# Mutating a nanobody against a Paracoccus SH3 domain-containing protein

How do you cover a greasy patch that has charges all around it? This site on an SH3 domain-containing protein from Paracoccus sets isoleucine, valine and leucine beside loops rich in aspartate, with lysine and arginine mixed in. A binder has to bury the hydrocarbon while leaving each charge either a partner or access to water.

Target sequence: MRSPFAALLALTVATGCAVGSGAVAQGAGPDDLLKLRKGPGLEHDVIIGLPDGTRLTRQNCVPNNGRVWCRVFLTDRPSVSGYASAEYLAHR

Starting nanobody: DVQLVESGGGLVQPGGSLRLSCAASGDTSSINLMGWYRQAPGKQRELVATIDSGGNPYYADSVKGRFTISRDNAKNTVYLQMNSLRPEDTAVYYCNALVRRGGGRWKDYWGQGTLVTVSS

Predicted starting complex, target first:
């Protein structure tokens, strides 16, 4: 019987909702950095500045004060996570 | 305002070492994060390493295990020890300081850059 394929499908589907979609930092410009913040809004402290081209995984997004903020993590280092303004996130 | 002065760049052979320094002056009590970014010819500026006020470092995967960032809070100076240098590390290295301005605003300050060339 086909027990191995069922375990593979179940794991990938369950974790896929938490992983999010591919994104890249874009539009901050050469002298600015995309700010990764502790929460969704300008009132939240910055964790780190990310240059254009940084690969991110985008999760849920929420509105706050006329802006959209998405939870993201660095694709190459998922332990680094926070919120970024959606206007600086491009699909990839 | 914050002023940043880098030093320590130069020409070095593959496998060699360099130590970069970035001295901050001005309103340094408001600095939240300091770090190093680099830009090679024809490439986008990329993160190399950062260090927060608590001394917690972050490294790009391309330099992890070869570079070490450290901070001397008394001197407001950040160091980048670069070991086992490779030709692909050739770039202008920029120091960055991230300053909280209040009211939810943050500002990046940049040094002028110091050139690192790794070539035989």
């Amino acid at each position: 019987m086909r027990s191995p394929f069922a375990a593979l499908l179940a794991l990938t589907v369950a974790t896929g909702c938490a992983v999010g979609s591919g994104a890249v930092a874009q539009g901050a410009g050469p002298d600015d950095l995309l700010k990764l913040r502790k929460g969704p809004g300008l009132e939240h402290d910055v964790i780190i500045g990310l240059p254009d081209g940084t690969r991110l995984t985008r999760q849920n997004c929420v509105p706050n004060n006329g802006r959209v903020w998405c939870r993201v993590f660095l694709t190459d280092r998922p332990s680094v996570s926070g919120y970024a303004s959606a206007e600086y996130l491009a699909h990839r | 305002d914050v002023q940043l002065v880098e030093s320590g760049g130069g020409l070095v052979q593959p496998g060699g070492s360099l130590r970069l320094s970035c001295a901050a002056s001005g309103d340094t009590s408001s600095i939240n994060l300091m770090g190093w970014y680099r830009q090679a010819p024809g490439k986008q500026r990329e993160l190399v390493a950062t260090i927060d006020s608590g001394g917690n470092p972050y490294y790009a995967d391309s330099v992890k295990g070869r570079f070490t960032i450290s901070r001397d809070n008394a001197k407001n100076t950040v160091y980048l020890q670069m070991n086992s240098l490779r030709p692909e590390d050739t770039a202008v290295y920029y120091c960055n300081a991230l300053v909280r301005r209040g009211g939810g605003r943050w500002k990046d300050y940049w040094g002028q850059g110091t050139l690192v060339t790794v070539s035989s």

All structures and mutation effects here come from computation, not from experiment. Residues are numbered sequentially along each chain, without an antibody scheme.

At the start, the nanobody's Leu33, Thr50 and Tyr58 gather around target Ile48, while its Tyr37 and Trp110 hydrogen-bond to the target backbone. In CDR3, Arg100 pairs with target Asp45, and Asp108 with target Lys35. Each step mutates the current lead, the best design so far, and only improvements are carried forward.

## Leu98 to Arg

If the binder takes on Leu98 to Arg, its engagement with the target is predicted to suffer. This CDR3 leucine rests against target Lys35 and Val46, whereas the mutant has no reliable modelled placement. Arginine probably brings unwelcome positive charge close to the lysine.

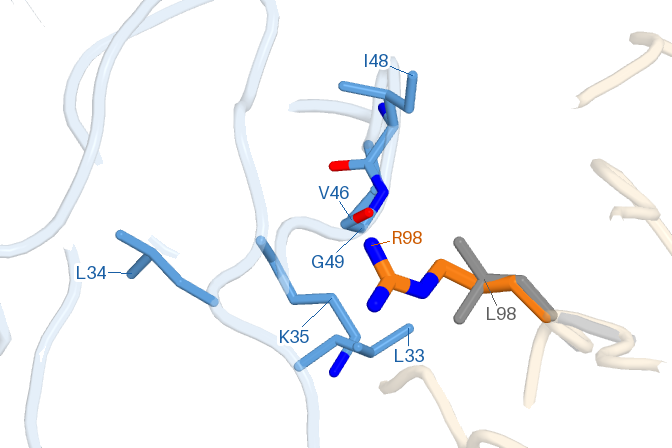
Leu98 to Arg, overlaid on the earlier pose, with the old side chain gray, the new one orange and target residues including Lys35 and Val46 blue. In every panel, a dashed line is a polar contact in that particular model; some don't hold up in repeat predictions, and the text doesn't count them.

## Tyr58 to Trp, Asp108 to Glu

Honestly, the mutant with Tyr58 to Trp and Asp108 to Glu looks like a step backward in prediction. Tyr58 in CDR2 covers target Ile48 and Val80, and Asp108 pairs with target Lys35. Both replacements are larger and may fit poorly, but no dependable complex emerges to show how.

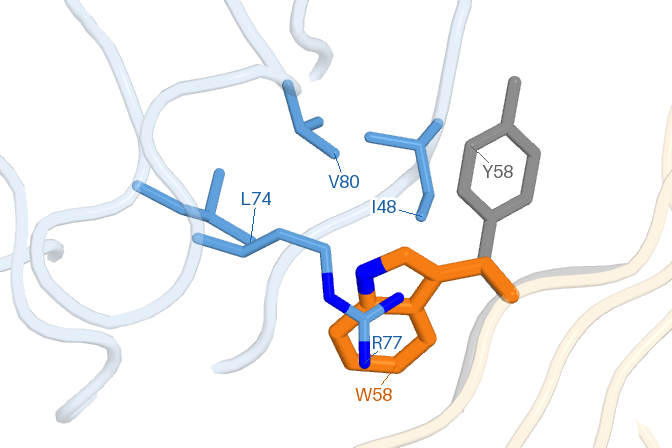
Tyr58 to Trp, overlaid on the earlier pose, near target Ile48 and Val80.

## Asn32 to Asp

For the Asn32 to Asp variant, predicted affinity falls relative to the current lead. This CDR1 asparagine only grazes target Val46, and the variant's placement is uncertain. So slight a contact does not explain the loss.

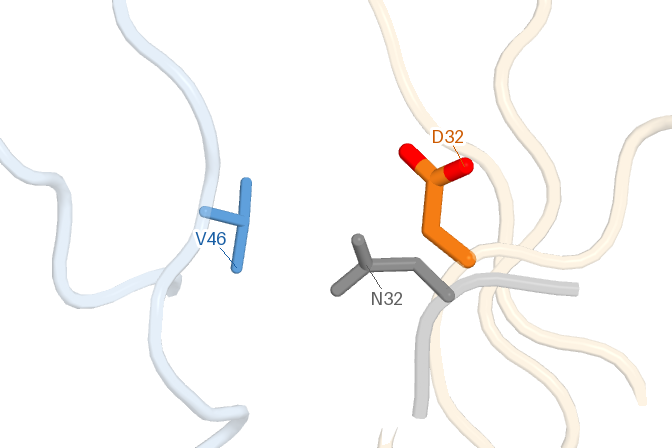
Binder Asn32 to Asp, beside target Val46.

## Gly104 to Arg

If the binder takes on Gly104 to Arg, its engagement is expected to improve. The CDR3 glycine hardly reaches target Arg37 and Leu42. Arginine lies against Leu42 and forms a salt bridge with target Glu43, plausibly using both its hydrocarbon stem and its charged tip. Binder Arg100 and Trp106 gain hydrogen bonds to that loop's backbone, although Thr50 leaves target Ile48. Arg104 joins the current lead.

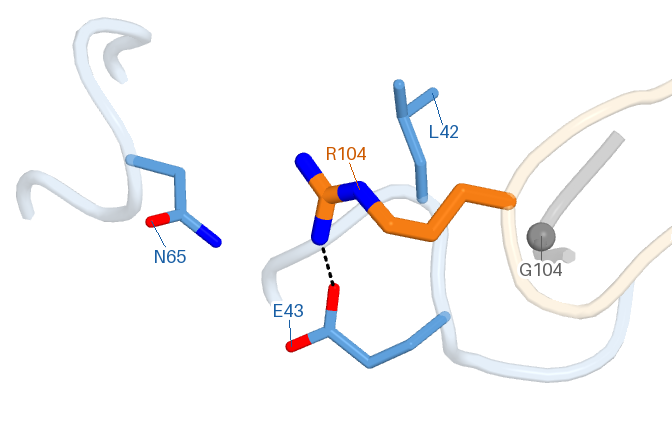
Gly104 to Arg, with target Leu42, Glu43 and Asn65.

## Tyr58 to Phe, Asp108 to Ser

The mutant with Tyr58 to Phe and Asp108 to Ser looks like a computed setback. Phenylalanine keeps target Ile48 and Val80 and adds Leu74 and Arg77, but serine gives up the salt bridge to target Lys35. Binder Asp61 also loses its salt bridge to target Arg77, and two hydrogen bonds to the target backbone disappear. The polar losses may outweigh the extra packing.

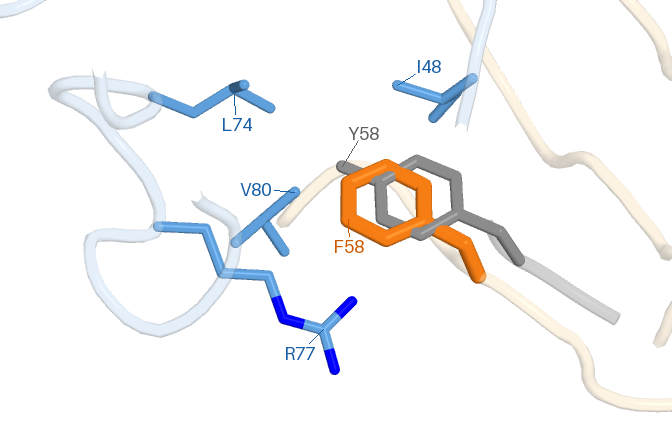
Tyr58 to Phe, among target Ile48, Leu74, Arg77 and Val80.

## Arg104 to Asp, Asp108 to Arg

With Arg104 to Asp and Asp108 to Arg, predicted affinity falls sharply. The original residues pair with target Glu43 and Lys35, respectively. The variant cannot be placed reliably, perhaps because both attractions become repulsions.

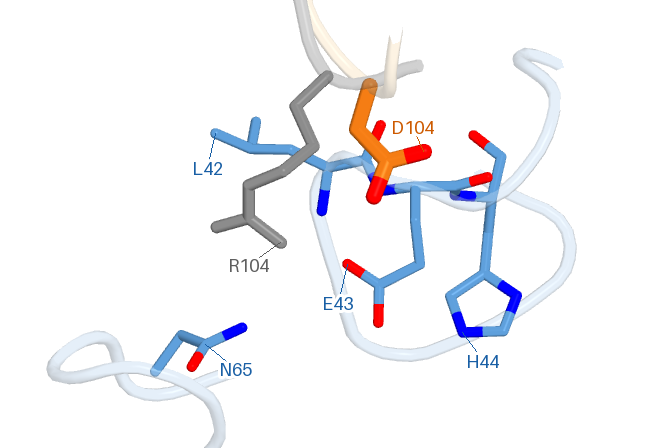
Arg104 to Asp, overlaid on the earlier pose, near target Leu42 and Glu43.

## Leu33 to Ile, Arg104 to Glu

If the binder takes on Leu33 to Ile and Arg104 to Glu, its modelled engagement is badly impaired. One mutation reshapes a contact with target Ile48, and the other reverses the charge paired with target Glu43. Without a trustworthy complex, their contributions cannot be separated.

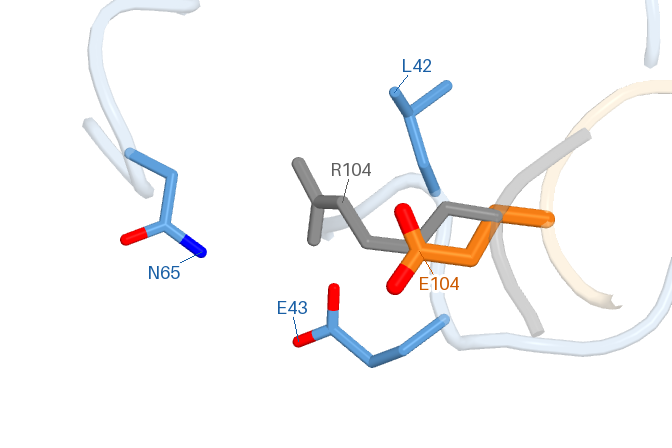
Arg104 to Glu, beside target Leu42 and Glu43.

## Tyr58 to Trp, Asp108 to Glu, alongside Arg104

Honestly, Tyr58 to Trp with Asp108 to Glu looks like a large predicted step backward from this lead. Again no credible arrangement replaces the contacts with target Ile48, Val80 and Lys35. Having Arg104 in the binder does not rescue the pair.

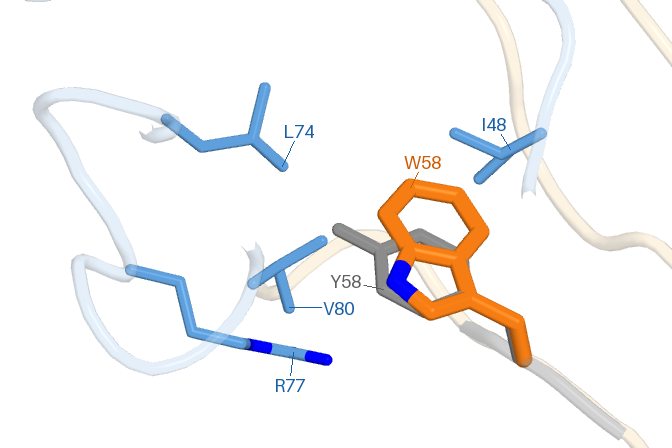
Tyr58 to Trp, overlaid on the earlier pose, among target Ile48, Leu74, Arg77 and Val80.

## Gly103 to Pro

For the Gly103 to Pro variant, predicted affinity rises. Both residues merely brush target Leu42 and Glu43, so contacts do not explain the gain. Proline restricts the backbone and may hold CDR3 nearer its bound shape. Pro103 is kept.

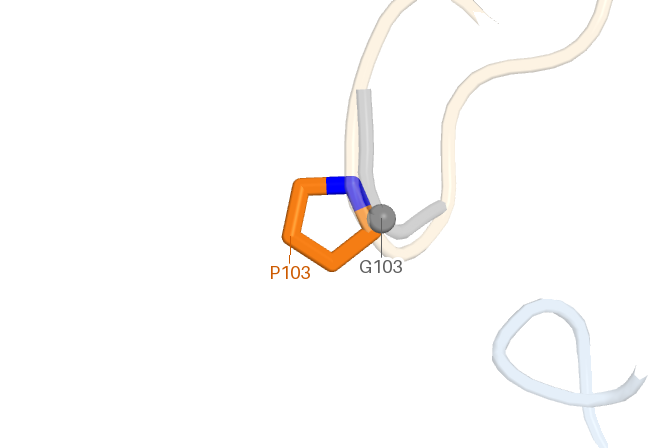
Gly103 to Pro, with no target residue near enough to draw.

## Tyr58 to Trp, Arg100 to Met

If the binder takes on Tyr58 to Trp and Arg100 to Met, its engagement is expected to weaken greatly. Tyr58 now touches target Ile48, Arg77 and Val80, while Arg100 holds target Asp45 and the Glu43 backbone. The mutant's placement is unresolved, but methionine's side chain could reproduce neither polar bond.

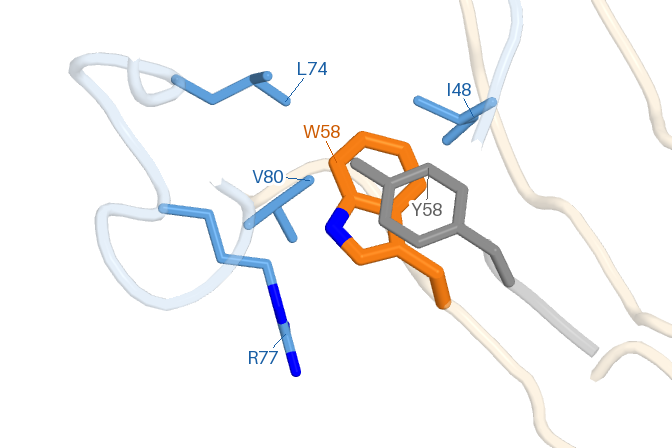
Tyr58 to Trp, near target Ile48, Arg77 and Val80.

## Leu33 to Glu, Tyr58 to Arg

The mutant with binder Leu33 to Glu and Tyr58 to Arg looks like a major computed loss. Both original residues cover target Ile48, and no convincing complex forms after the change. Burying two charges against hydrocarbon is probably too costly.

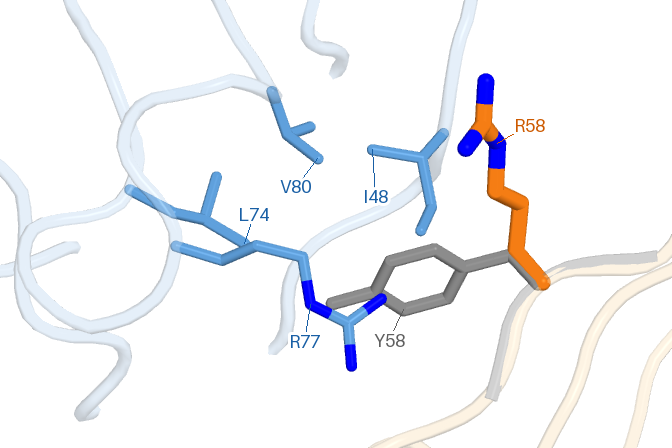
Tyr58 to Arg, overlaid on the earlier pose, near target Ile48 and Arg77.

## Tyr58 to Ile, Arg104 to Glu

With Tyr58 to Ile and Arg104 to Glu, predicted affinity rises greatly. Isoleucine keeps target Ile48 and Val80 while releasing Arg77. Binder Thr50 returns to Ile48, though Trp110 loses packing against target Asp31. A compact side chain may let CDR2 settle better.

In the Pro103 lead, Arg104 touches target Leu42 and Glu43 but no longer makes a salt bridge, which may make it cheaper to replace. Glutamate keeps both contacts despite facing a like charge. Both mutations are carried forward, and neither can claim the gain alone.

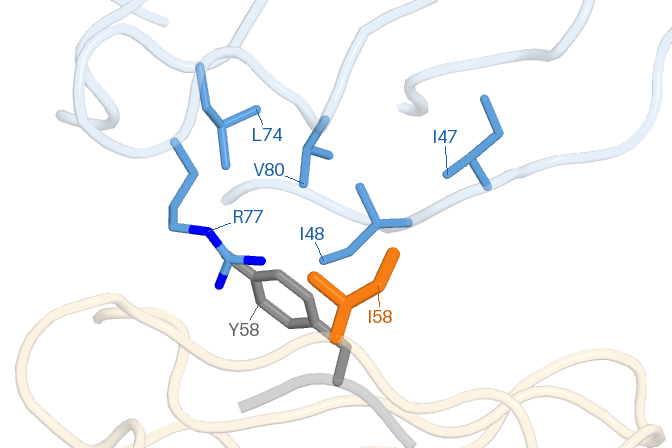
Tyr58 to Ile, with target Ile48, Arg77 and Val80.

## Leu33 to Phe, Tyr59 to Ile

If the binder takes on Leu33 to Phe and Tyr59 to Ile, its predicted engagement weakens. Phenylalanine extends the contact with target Ile48 to Val46 and Ile47, and binder position 59 keeps its backbone hydrogen bond to target Arg77. These contacts leave the loss unexplained: touching more residues need not help.

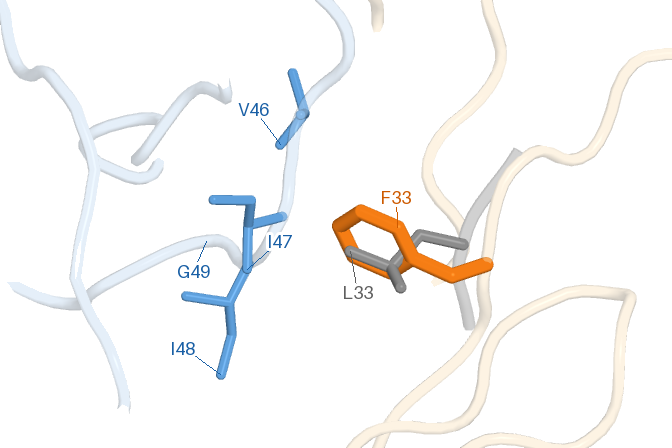
Binder Leu33 to Phe, against target Val46, Ile47 and Ile48.

## Leu33 to Ile, Asp108 to Asn

Honestly, the mutant with binder Leu33 to Ile and Asp108 to Asn looks like an improvement in the model. Position 33 shifts from target Ile48 to Val46. Asparagine surrenders the salt bridge to target Lys35 but replaces a like-charge encounter with target Asp32 with a hydrogen bond, plausibly a good trade.

Elsewhere, binder Asp61 gains contact with target Asp76, Leu98 eases off target Lys35, and Trp106 loses its bond to the target backbone. Both mutations enter the current lead, their separate effects unknown.

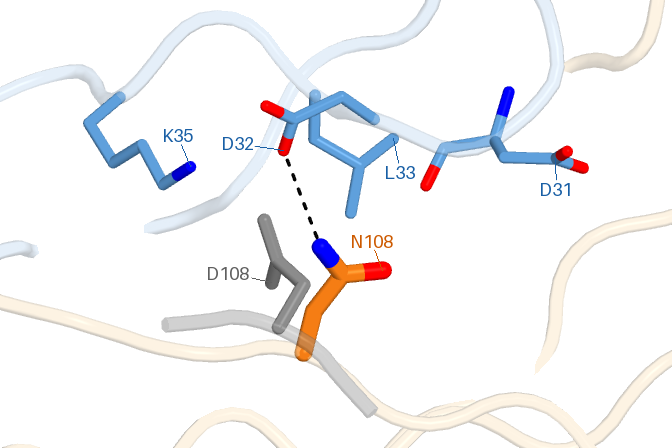
Asp108 to Asn, beside target Asp31, Asp32, Leu33 and Lys35.

## Ile58 to His, Tyr59 to Gln

With Ile58 to His and Tyr59 to Gln, predicted affinity falls. Histidine retains target Ile48 but loses Val80, and binder Asp61 leaves target Asp76. Glutamine preserves the backbone bond to target Arg77. Poorer hydrophobic coverage may contribute.

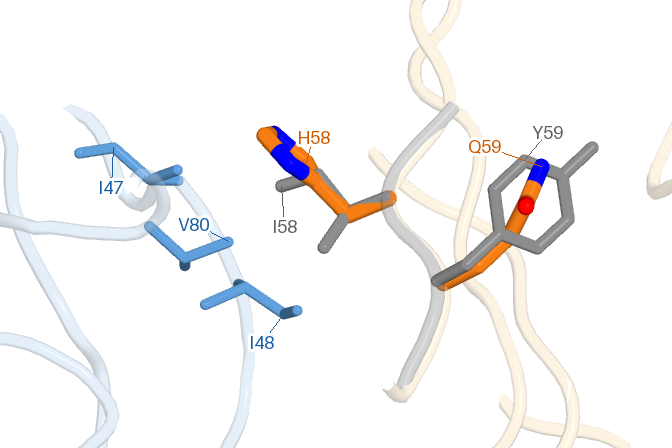
Ile58 to His and Tyr59 to Gln, with target Ile47, Ile48 and Val80.

## Ile58 to Met

If the binder takes on Ile58 to Met, its engagement is expected to decline. Methionine still meets target Ile48 and Val80, and binder Ile33 even gains target Ile47. The contacts offer no clear cause, though immobilizing a more flexible side chain may cost more.

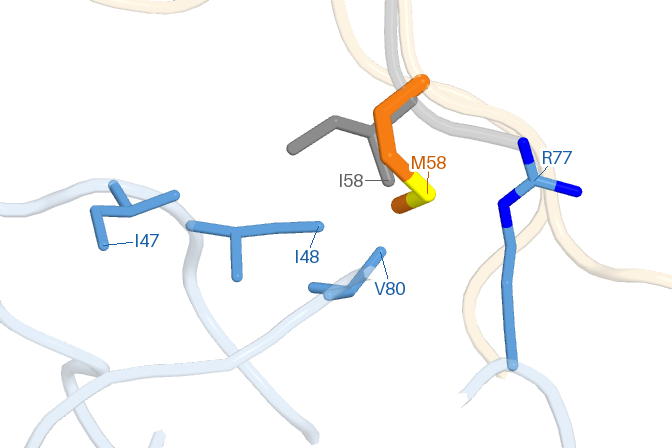
Ile58 to Met, near target Ile48 and Val80.

## Ile33 to Pro

The Ile33 to Pro mutant looks like a predicted step backward. Isoleucine sits against target Val46, whereas proline only skims Val46, Ile47 and Ile48. Its ring probably lacks the reach.

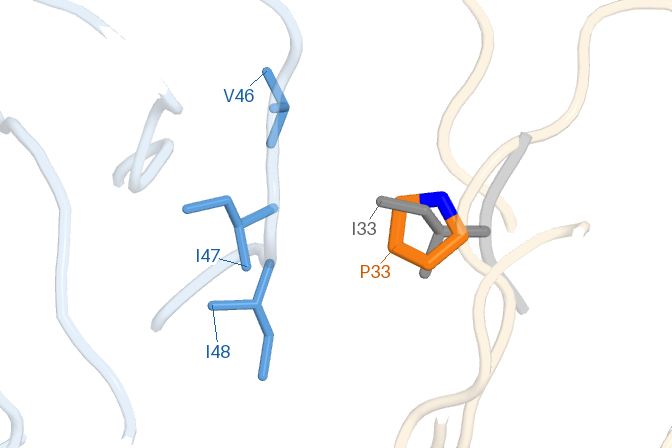
Ile33 to Pro, beside target Val46, Ile47 and Ile48.

## Ile33 to Lys

For the Ile33 to Lys variant, computed affinity drops steeply. No reliable placement emerges, which suggests that a charge is poorly tolerated where isoleucine covers target Val46.

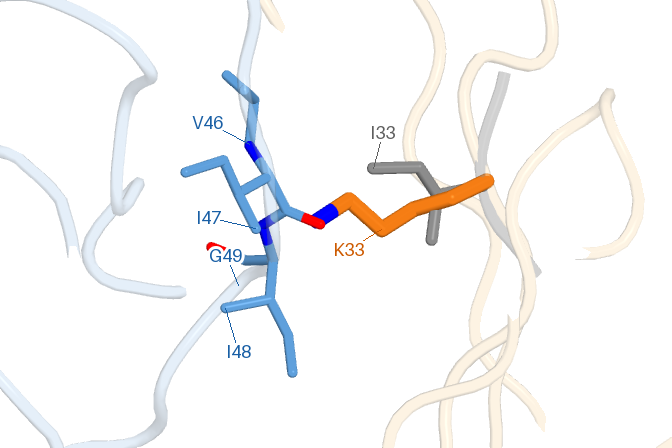
Ile33 to Lys, overlaid on the earlier pose, near target Val46 and Ile48.

## Leu98 to Val, Arg100 to Glu

If the binder takes on Leu98 to Val and Arg100 to Glu, its predicted engagement is severely impaired. Leu98 now only grazes target Lys35, Val46 and Gly49, while Arg100 still holds target Asp45 and the Glu43 backbone. Charge repulsion is a plausible cause, but the mutant's placement is uncertain and valine may contribute.

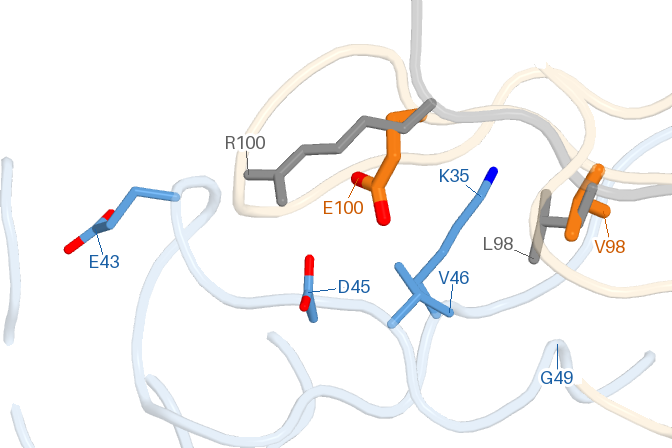
Arg100 to Glu and Leu98 to Val, overlaid on the earlier pose, near target Lys35, Glu43 and Asp45.

## The resulting design

The best design carries Leu33 to Ile, Tyr58 to Ile, Gly103 to Pro, Gly104 to Glu and Asp108 to Asn. It is predicted to bind far better than the start, with a confidently modelled interface.

Final nanobody: DVQLVESGGGLVQPGGSLRLSCAASGDTSSINIMGWYRQAPGKQRELVATIDSGGNPIYADSVKGRFTISRDNAKNTVYLQMNSLRPEDTAVYYCNALVRRGPERWKNYWGQGTLVTVSS

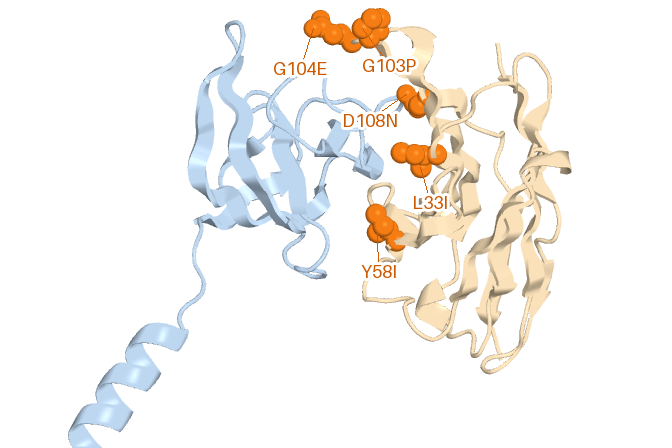
The final complex, with the target pale blue, the binder pale orange and the mutated side chains as orange spheres.

## What this target wants

The predictions favor compact, branched hydrophobic side chains at binder positions 33 and 58, covering target Val46, Ile48 and Val80. Binder Leu47, Thr50 and Trp106 complete that cover, while Tyr37 and Trp110 lie against target Leu33 and hydrogen-bond to the target backbone.

In CDR3, they favor arginine at 100 opposite target Asp45, proline at 103, and a neutral amide at 108 beside target Asp32, although that amide is tested only together with Ile33. Position 104 appears to suit a side chain long enough to reach target Leu42, with the preferred charge depending on the rest of the binder.

The predictions argue against charge or proline at 33, arginine at 98 and aspartate at binder position 32. Tryptophan at 58 and replacement of Arg100 also look best avoided, though that evidence comes only from paired mutations.